User: The target is a coenzyme F420-dependent NADP oxidoreductase from Galbibacter, and I have a 65-residue minibinder designed against it.

Target sequence: MKPKTITIIGEYENFPQILLEDLIAQDLQLLFISAGQQKDARFIEKFDELETLAELEFISCEKQACWEADVIILYNPSVIQSKILERIREVATQKTILIISTQSTTINFKALLPHSKVIEIQEKEIKEDTLNTYFSLGEKKVSTPLDSH

Starting binder: MTLEERIRRALEYLYELLEEAPLSDSTIRRIARRLERYGEPYTFYTGIIVYLDPDTNEVRIREPQ

This is the structural model for those sequences.
């Protein structure tokens, strides 16, 4: 059975470390929107010293990333232009979208993404069990899934 | 030829139908993983499907009708 795909849109360099560590410790496919080879490579280097079970990939096409996703995370969308929301709307139908904001916003994300299950949280509210509160990501991490294929 | 090389070559003839061409190496690896490790077709958001023919083990492309 293939792992769930989580797509992360936004400035991934500032993504909350608590959430990142929780995601990478699980058997997931994580898709980030590429910020260029240099920045992508520097971000990947952070995982060399962390417990990482997830597959991490960088992709240029937001539509394809969201199309493949089971869950879409929009990190700090107050810095993301509204055109991104328009581009992903058609491929996010019936998908869960977690919006993480660093500050309060008046943007009505449910109106902009009317066919998605939109969940909005503030970054300051994040703790170790945040993702389990909103998603069933399935089984906890497996250290050595060698016989799963 | 590797599976990744076969996938890239199969998709090069369709690059005008794919809005992201040429495809990155990471995308080709992701497609190959879906086909080989999981035994499942890969679908672009445009409806183009990439799969392995179960009888010939060849990479094939299917367009939406």
């Amino acid at each position: 059975m293939k792992p769930k795909t989580i797509t992360i849109i936004g400035e991934y360099e500032n993504f909350p470390q608590i959430l990142l560590e929780d995601l990478i410790a699980q058997d997931l496919q994580l898709l980030f929107i590429s910020a260029g080879q240099q920045k992508d490579a520097r971000f990947i280097e952070k995982f060399d010293e962390l417990e990482t079970l997830a597959e991490l990939e960088f992709i240029s096409c937001e539509k394809q990333a969201c199309w493949e996703a089971d869950v879409i995370i929009l990190y700090n969308p107050s810095v993301i232009q509204s055109k991104i929301l328009e581009r992903i709307r058609e491929v996010a139908t019936q998908k869960t979208i977690l919006i993480i904001s660093t500050q309060s916003t008046t943007i009505n994300f449910k109106a902009l993404l009317p066919h998605s299950k939109v969940i909005e949280i503030q970054e300051k509210e994040i703790k170790e069990d945040t993702l389990n509160t909103y998603f069933s990501l399935g089984e906890k991490k497996v250290s050595t899934p060698l016989d799963s294929h | 030829m590797t599976l990744e090389e076969r996938i890239r070559r199969a998709l090069e003839y369709l690059y005008e139908l794919l809005e992201e061409a040429p495809l990155s190496d990471s995308t080709i690896r992701r497609i190959a993983r879906r086909l080989e490790r999981y035994g499942e077709p890969y679908t672009f958001y445009t409806g183009i499907i990439v799969y392995l023919d179960p009888d010939t083990n060849e990479v094939r492309i299917r367009e939406p009708q």

Where does the binder sit?

Expert: It is modelled across the target's helical residues K63, Q64, W67 and E68, strand residues Q29, E55 and E57, and loop residues K2, P3 and C61. Every structure, gain, loss and tie here is computed, not measured. Each variant is compared with the parent, the best design so far.

User: I'm tempted to drop E20D+Y45E+I48V. The binder's loop residue Y45 lies against target C61, K63, Q64 and W67, its loop residue E20 grazes C61, and its strand residue I48 has no steady contact. Would I miss a better binder?

Expert: No, drop it; predicted binding declines sharply. The variant cannot be placed reliably on the target. Losing the tyrosine's broad contact is the likeliest cause, though the edits are not separated here.

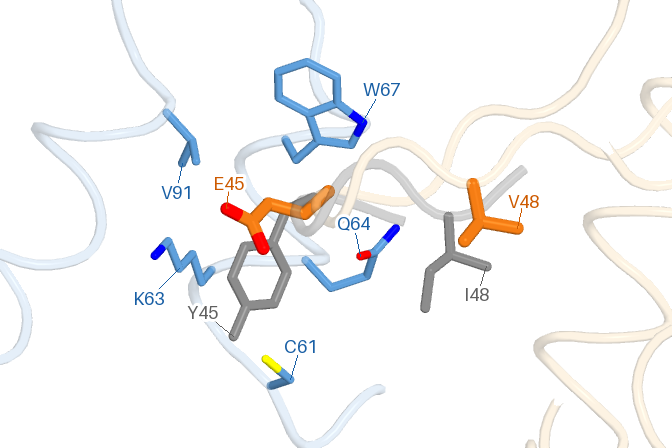
Binder edits Y45E and I48V with target C61, K63, Q64 and W67, showing old side chains in gray, new ones in orange and target residues in blue. Only one of the repeated predictions is pictured each time, with dashes for its possible hydrogen bonds; the text follows the consensus of the predictions, so the two can differ.

User: Y38, on the binder's second helix, rests against target K2 and P3. Suppose Y38E were present. Would this be a poorer binder?

Expert: Yes, it is predicted to be poorer. The glutamate touches K2 but not P3, and binder R34 loses its contact with K2. An opposite charge beside the lysine apparently cannot replace the ring's surface.

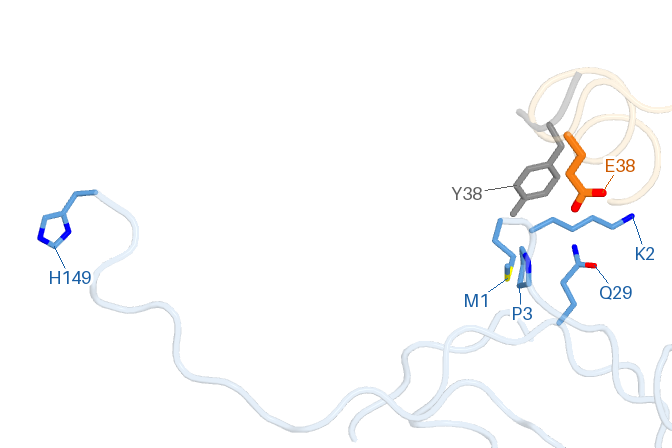
Binder edit Y38E with target M1, K2 and P3.

User: The binder's loop residue E40 only brushes target K2. Does E40Q make the binder stickier?

Expert: No, it is modelled as about equally sticky, so the parent stays. Glutamine brushes K2 too, and binder Y38 gains contact with target M1. The charge seems to matter little in this parent.

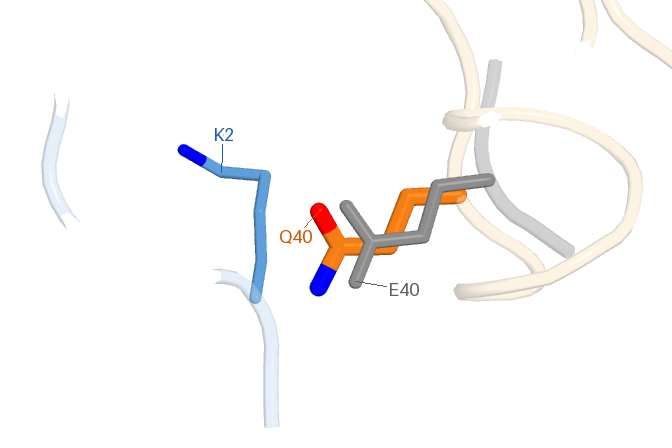
Binder edit E40Q with target K2.

User: F44, on the binder's first strand, hardly touches target Q64 and W67. Would F44V be preferred over the parent?

Expert: No, the parent is predicted to bind better. Valine is just as peripheral, and although binder S24 and S26 gain hydrogen bonds to target S60, binder T43 loses its backbone hydrogen bond to W67. The phenyl ring may help position its neighbours.

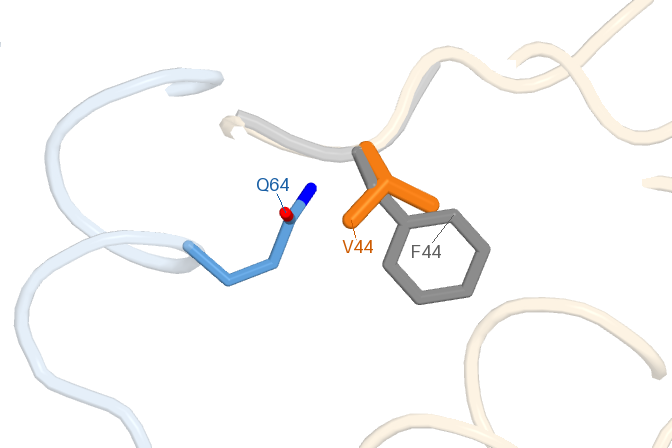
Binder edit F44V with target Q64.

User: On the binder's second helix, R30 touches target Q29 and forms a salt bridge with E68, while R33 pairs with target E57. The binder's strand residue Y42 hydrogen-bonds to target Q64 and E68. Would R30Y+R33K+Y42I strengthen the grip?

Expert: No, the predicted grip is far weaker, and no dependable bound arrangement emerges. Removing both partners of target E68 together could explain that, but no single edit can be blamed.

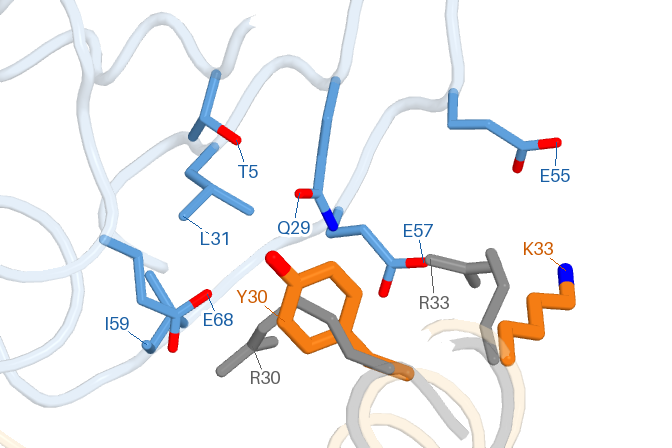
Binder edits R30Y and R33K, overlaid on the parent's pose, with target Q29, E55, E57 and E68.

User: R33I+E40I+Y42Q replaces binder residues that meet target E57, K2 and the Q64/E68 pair, respectively. Would dropping it mean missing a better binder?

Expert: No, drop it; computed binding declines. Binder I33 has no steady contact, and Q42 bonds to target E68 but not Q64. New contacts, including binder I40 against target K2, apparently do not repay those polar losses.

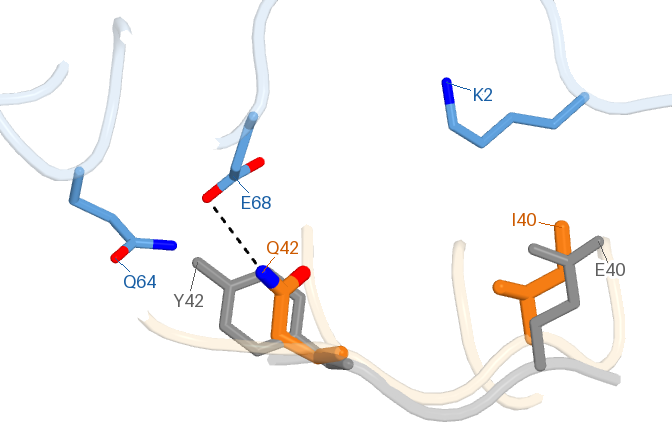
Binder edits Y42Q and E40I with target K2, Q64 and E68.

User: S26, on the binder's second helix, skims target E57 and F58. Would S26D make a poorer binder?

Expert: No, it is predicted to be about as good, and the parent stays. Aspartate skims the same residues, while binder Y45 loses contact with target C61. The new charge is perhaps too loosely engaged for E57 to repel it much.

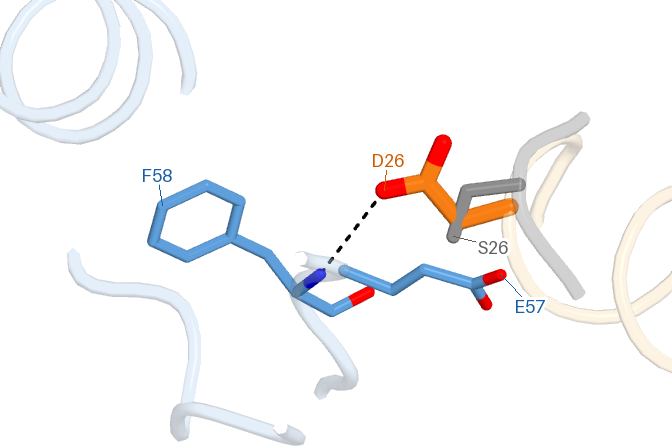
Binder edit S26D with target E57 and F58.

User: The binder's helical R33 and R37 form salt bridges with target E57 and E55, and its Y42 bonds to target Q64 and E68. Does R33Y+R37H+Y42Q make it stickier?

Expert: No, less sticky by prediction. Both bridges vanish and binder Q42 keeps only E68, although binder R34 gains a bridge to that glutamate. Tyrosine and histidine probably suit the acidic strand less well than arginines, but Y42Q may share the blame.

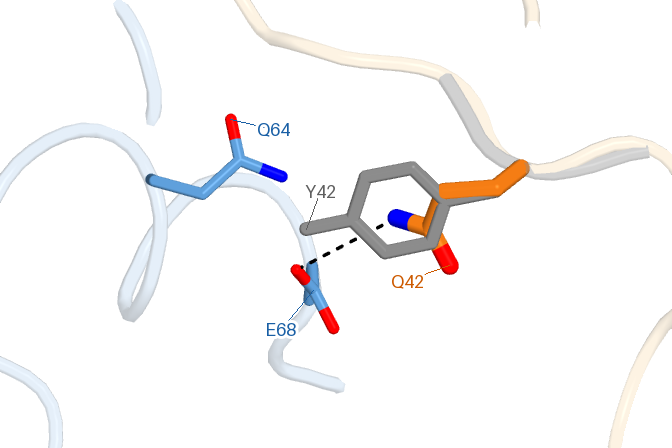
Binder edit Y42Q with target Q64 and E68.

User: Would Y45E alone be preferred over the parent? It removes the binder ring that lies against target C61, K63, Q64 and W67.

Expert: No, the parent is predicted to bind far better. Again the binder finds no reliable placement, so this edit suffices to explain the first variant's result. Even with K63 nearby, the patch seems to need a broad ring more than a negative charge.

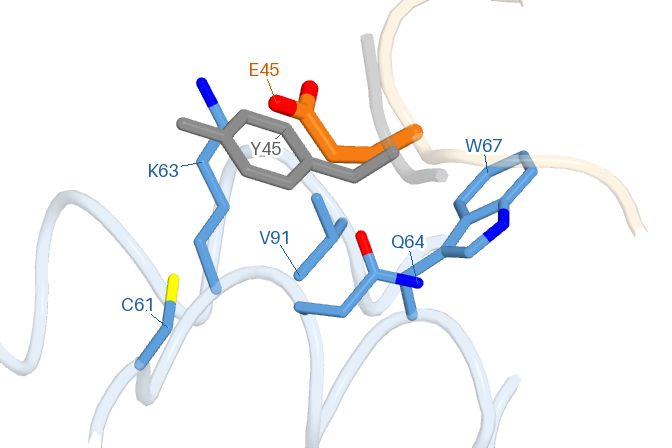
Binder edit Y45E with target C61, K63, Q64, W67 and V91.

User: T43, on the binder's first strand, leans on target W67 and makes backbone hydrogen bonds to it and Q64. Would T43S strengthen the grip?

Expert: Yes, it strengthens predicted binding, and this variant becomes the parent. Serine keeps both backbone bonds and trades the packing for another hydrogen bond to W67, perhaps because losing the methyl frees the hydroxyl to reorient. Binder R33, Y38 and E40 gain contacts with target Q29, M1 and K2, respectively, while binder R37 loses its bridge to target E55.

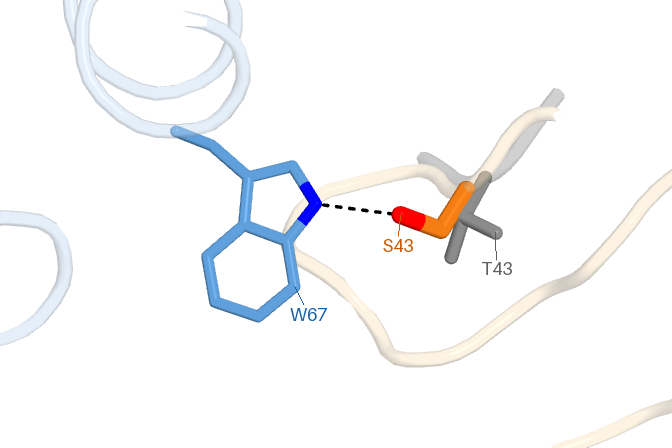
Binder edit T43S with target W67.

User: I'm tempted to drop E20D+P22E+S24T, since none of these binder loop residues now touches the target steadily. Would I miss a better binder?

Expert: Yes, keep it; it is predicted to bind better and becomes the parent. Binder E22 hydrogen-bonds to target S60, D20 grazes target C61, and T24 stays free. Binder A21 also settles against target Q64. Replacing proline may let the loop fit more closely, though no edit is isolated.

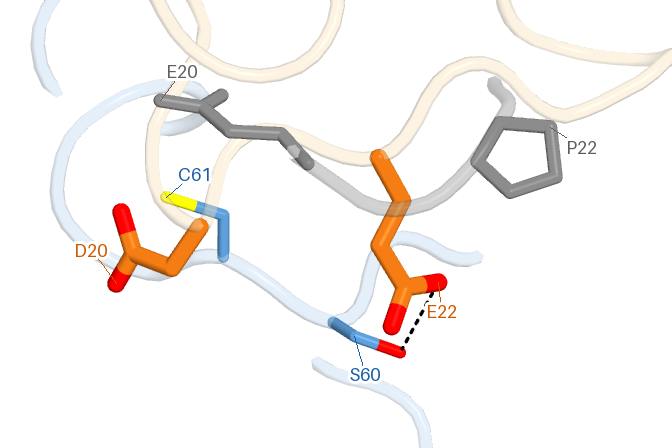
Binder edits E20D and P22E with target S60 and C61, the old binder overlaid on the new pose.

User: Binder D20 grazes target C61, Y38 covers target M1, K2 and P3, and E40 rests on that same K2. Suppose D20G+Y38M+E40K were present. Would binding be poorer?

Expert: Yes, much poorer in the prediction. None of the new residues holds a steady contact. Plausibly, methionine lacks the ring's flat surface, lysine repels K2 and glycine loosens the loop, in unknown proportions.

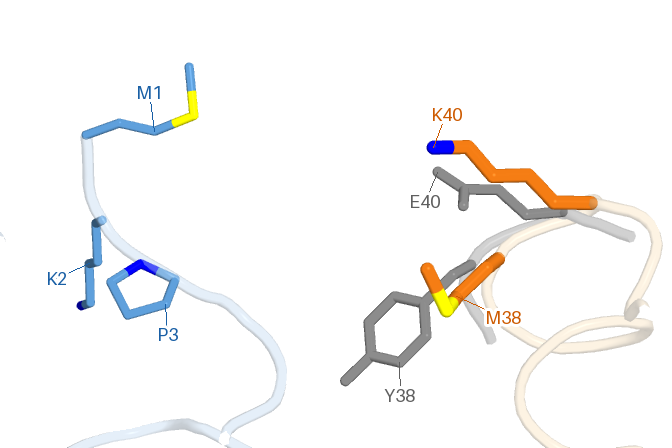
Binder edits Y38M and E40K with target M1, K2 and P3.

User: Binder A21 touches target Q64, E40 touches target K2, and Y45 now reaches target V91 besides its earlier partners. Does A21S+E40K+Y45H make the binder stickier?

Expert: No, it is computed to be less sticky. Binder S21 makes only glancing contact and K40 nothing steady. H45 holds target K63, Q64 and W67 but loses C61 and V91, suggesting that a smaller ring does only part of tyrosine's job.

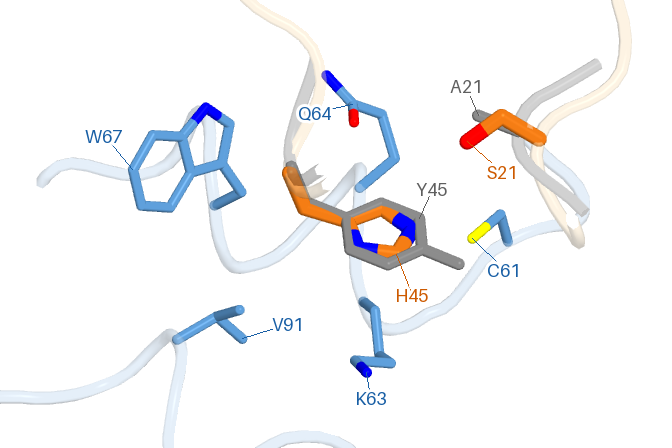
Binder edits Y45H and A21S with target C61, K63, Q64, W67 and V91.

User: Binder R30 now lies along target Q29 and L31 and bridges E57 and E68, while binder D20 and E40 meet target C61 and K2. Would D20P+R30K+E40A be preferred over the parent?

Expert: No, the parent is expected to bind far better. Binder K30 still touches E57 but bridges only E68 and loses Q29 and L31, while P20 and A40 lack steady contacts. Arginine's broad charged head probably spans two glutamates better than lysine's, though all three edits may contribute.

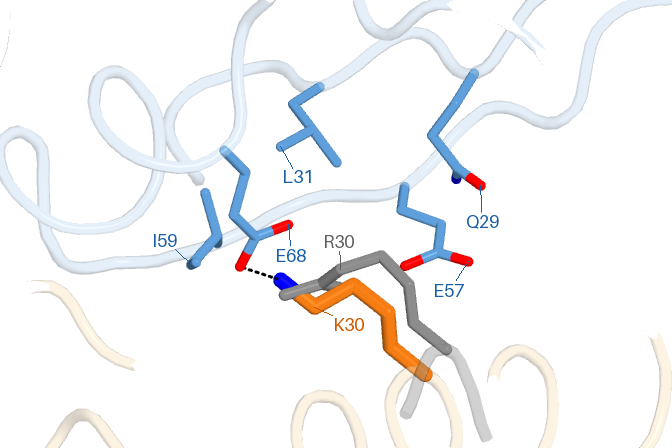
Binder edit R30K with target Q29, L31, E57 and E68.

User: Would T2S+L14V+I48V strengthen the grip? These residues sit in the binder's opening loop, first helix and second strand, all without steady target contact.

Expert: Yes, predicted binding strengthens, making this the parent. The new residues make no steady contact either. Elsewhere, binder E19 gains a salt bridge to target K63 and binder D20 gains backbone hydrogen bonds to target S60 and C61, while binder A21 leaves Q64 and Y45 leaves C61. A subtle repacking may shift the loop, but the contacts don't show how or which edit matters.

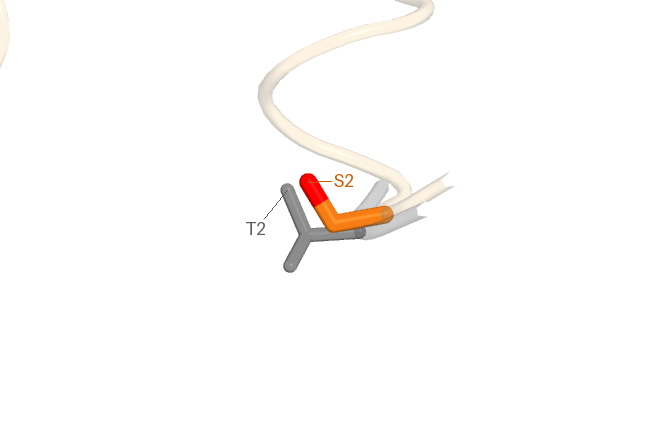
Binder edit T2S, with no target residue close enough to draw.

User: Binder A21 now rests on target C61, the binder's helical T27 hydrogen-bonds to target E57, and its E40 touches target K2. Would dropping A21Y+T27K+E40W mean missing a better binder?

Expert: No, drop it; predicted binding falls steeply. Binder Y21 has no steady contact, K27 bonds to target S60 instead, and W40 only brushes target S148. Despite new salt bridges elsewhere, binder D20 and E22 lose their backbone bonds to the target's S60–C61 loop. The larger side chains may force a different seating.

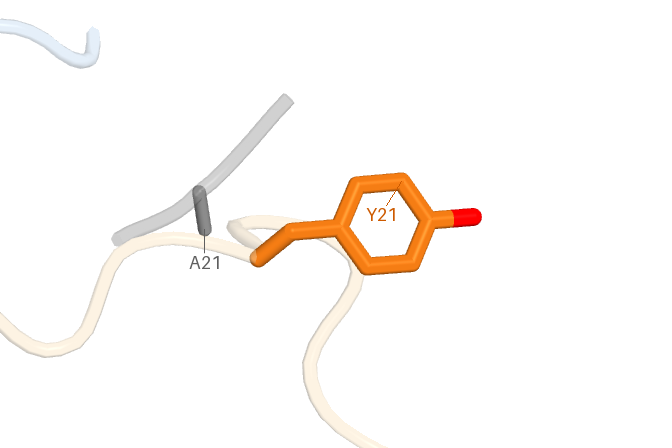
Binder edit A21Y, the old binder overlaid on the new pose, with no target residue close enough to draw.

User: Which design is best overall?

Expert: The one carrying T2S+L14V+E20D+P22E+S24T+T43S+I48V. It is predicted to bind far better than the start, with a confidently modelled interface.

Its sequence: MSLEERIRRALEYVYELLEDAELTDSTIRRIARRLERYGEPYSFYTGVIVYLDPDTNEVRIREPQ

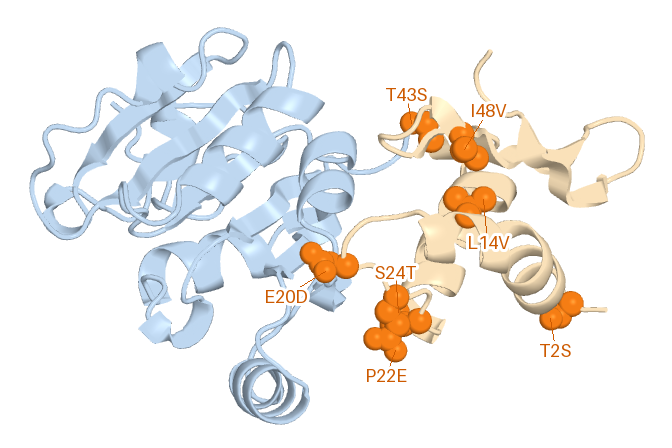
The whole final complex, with the target pale blue, the binder pale orange and side chains that differ from the start as orange spheres.

User: What does this target want from a binder?

Expert: The predictions favor tyrosine at binder position 45, against target K63, Q64, W67 and V91, and at 38, against the target's N-terminus. Glutamate is a poor substitute at either. They also favor phenylalanine over valine at 44, and a small serine at 43 to hydrogen-bond with target W67.

Less directly, from combined edits, they favor binder R30 between target E57 and E68, R33 beside the acidic strand, and Y42 bonding to target Q64 and E68. They also favor an acidic binder loop, E19, D20 and E22 around a small A21, which lays its backbone along target S60 and C61 and offers charges to target K63 and R87.

Variants that strip the helix's arginines, put glycine or proline at binder position 20, lysine at 40, or bulk at 21, 27 and 40 together all fare worse in prediction, though none of those edits is isolated. Conservative edits away from the interface remain worth trying.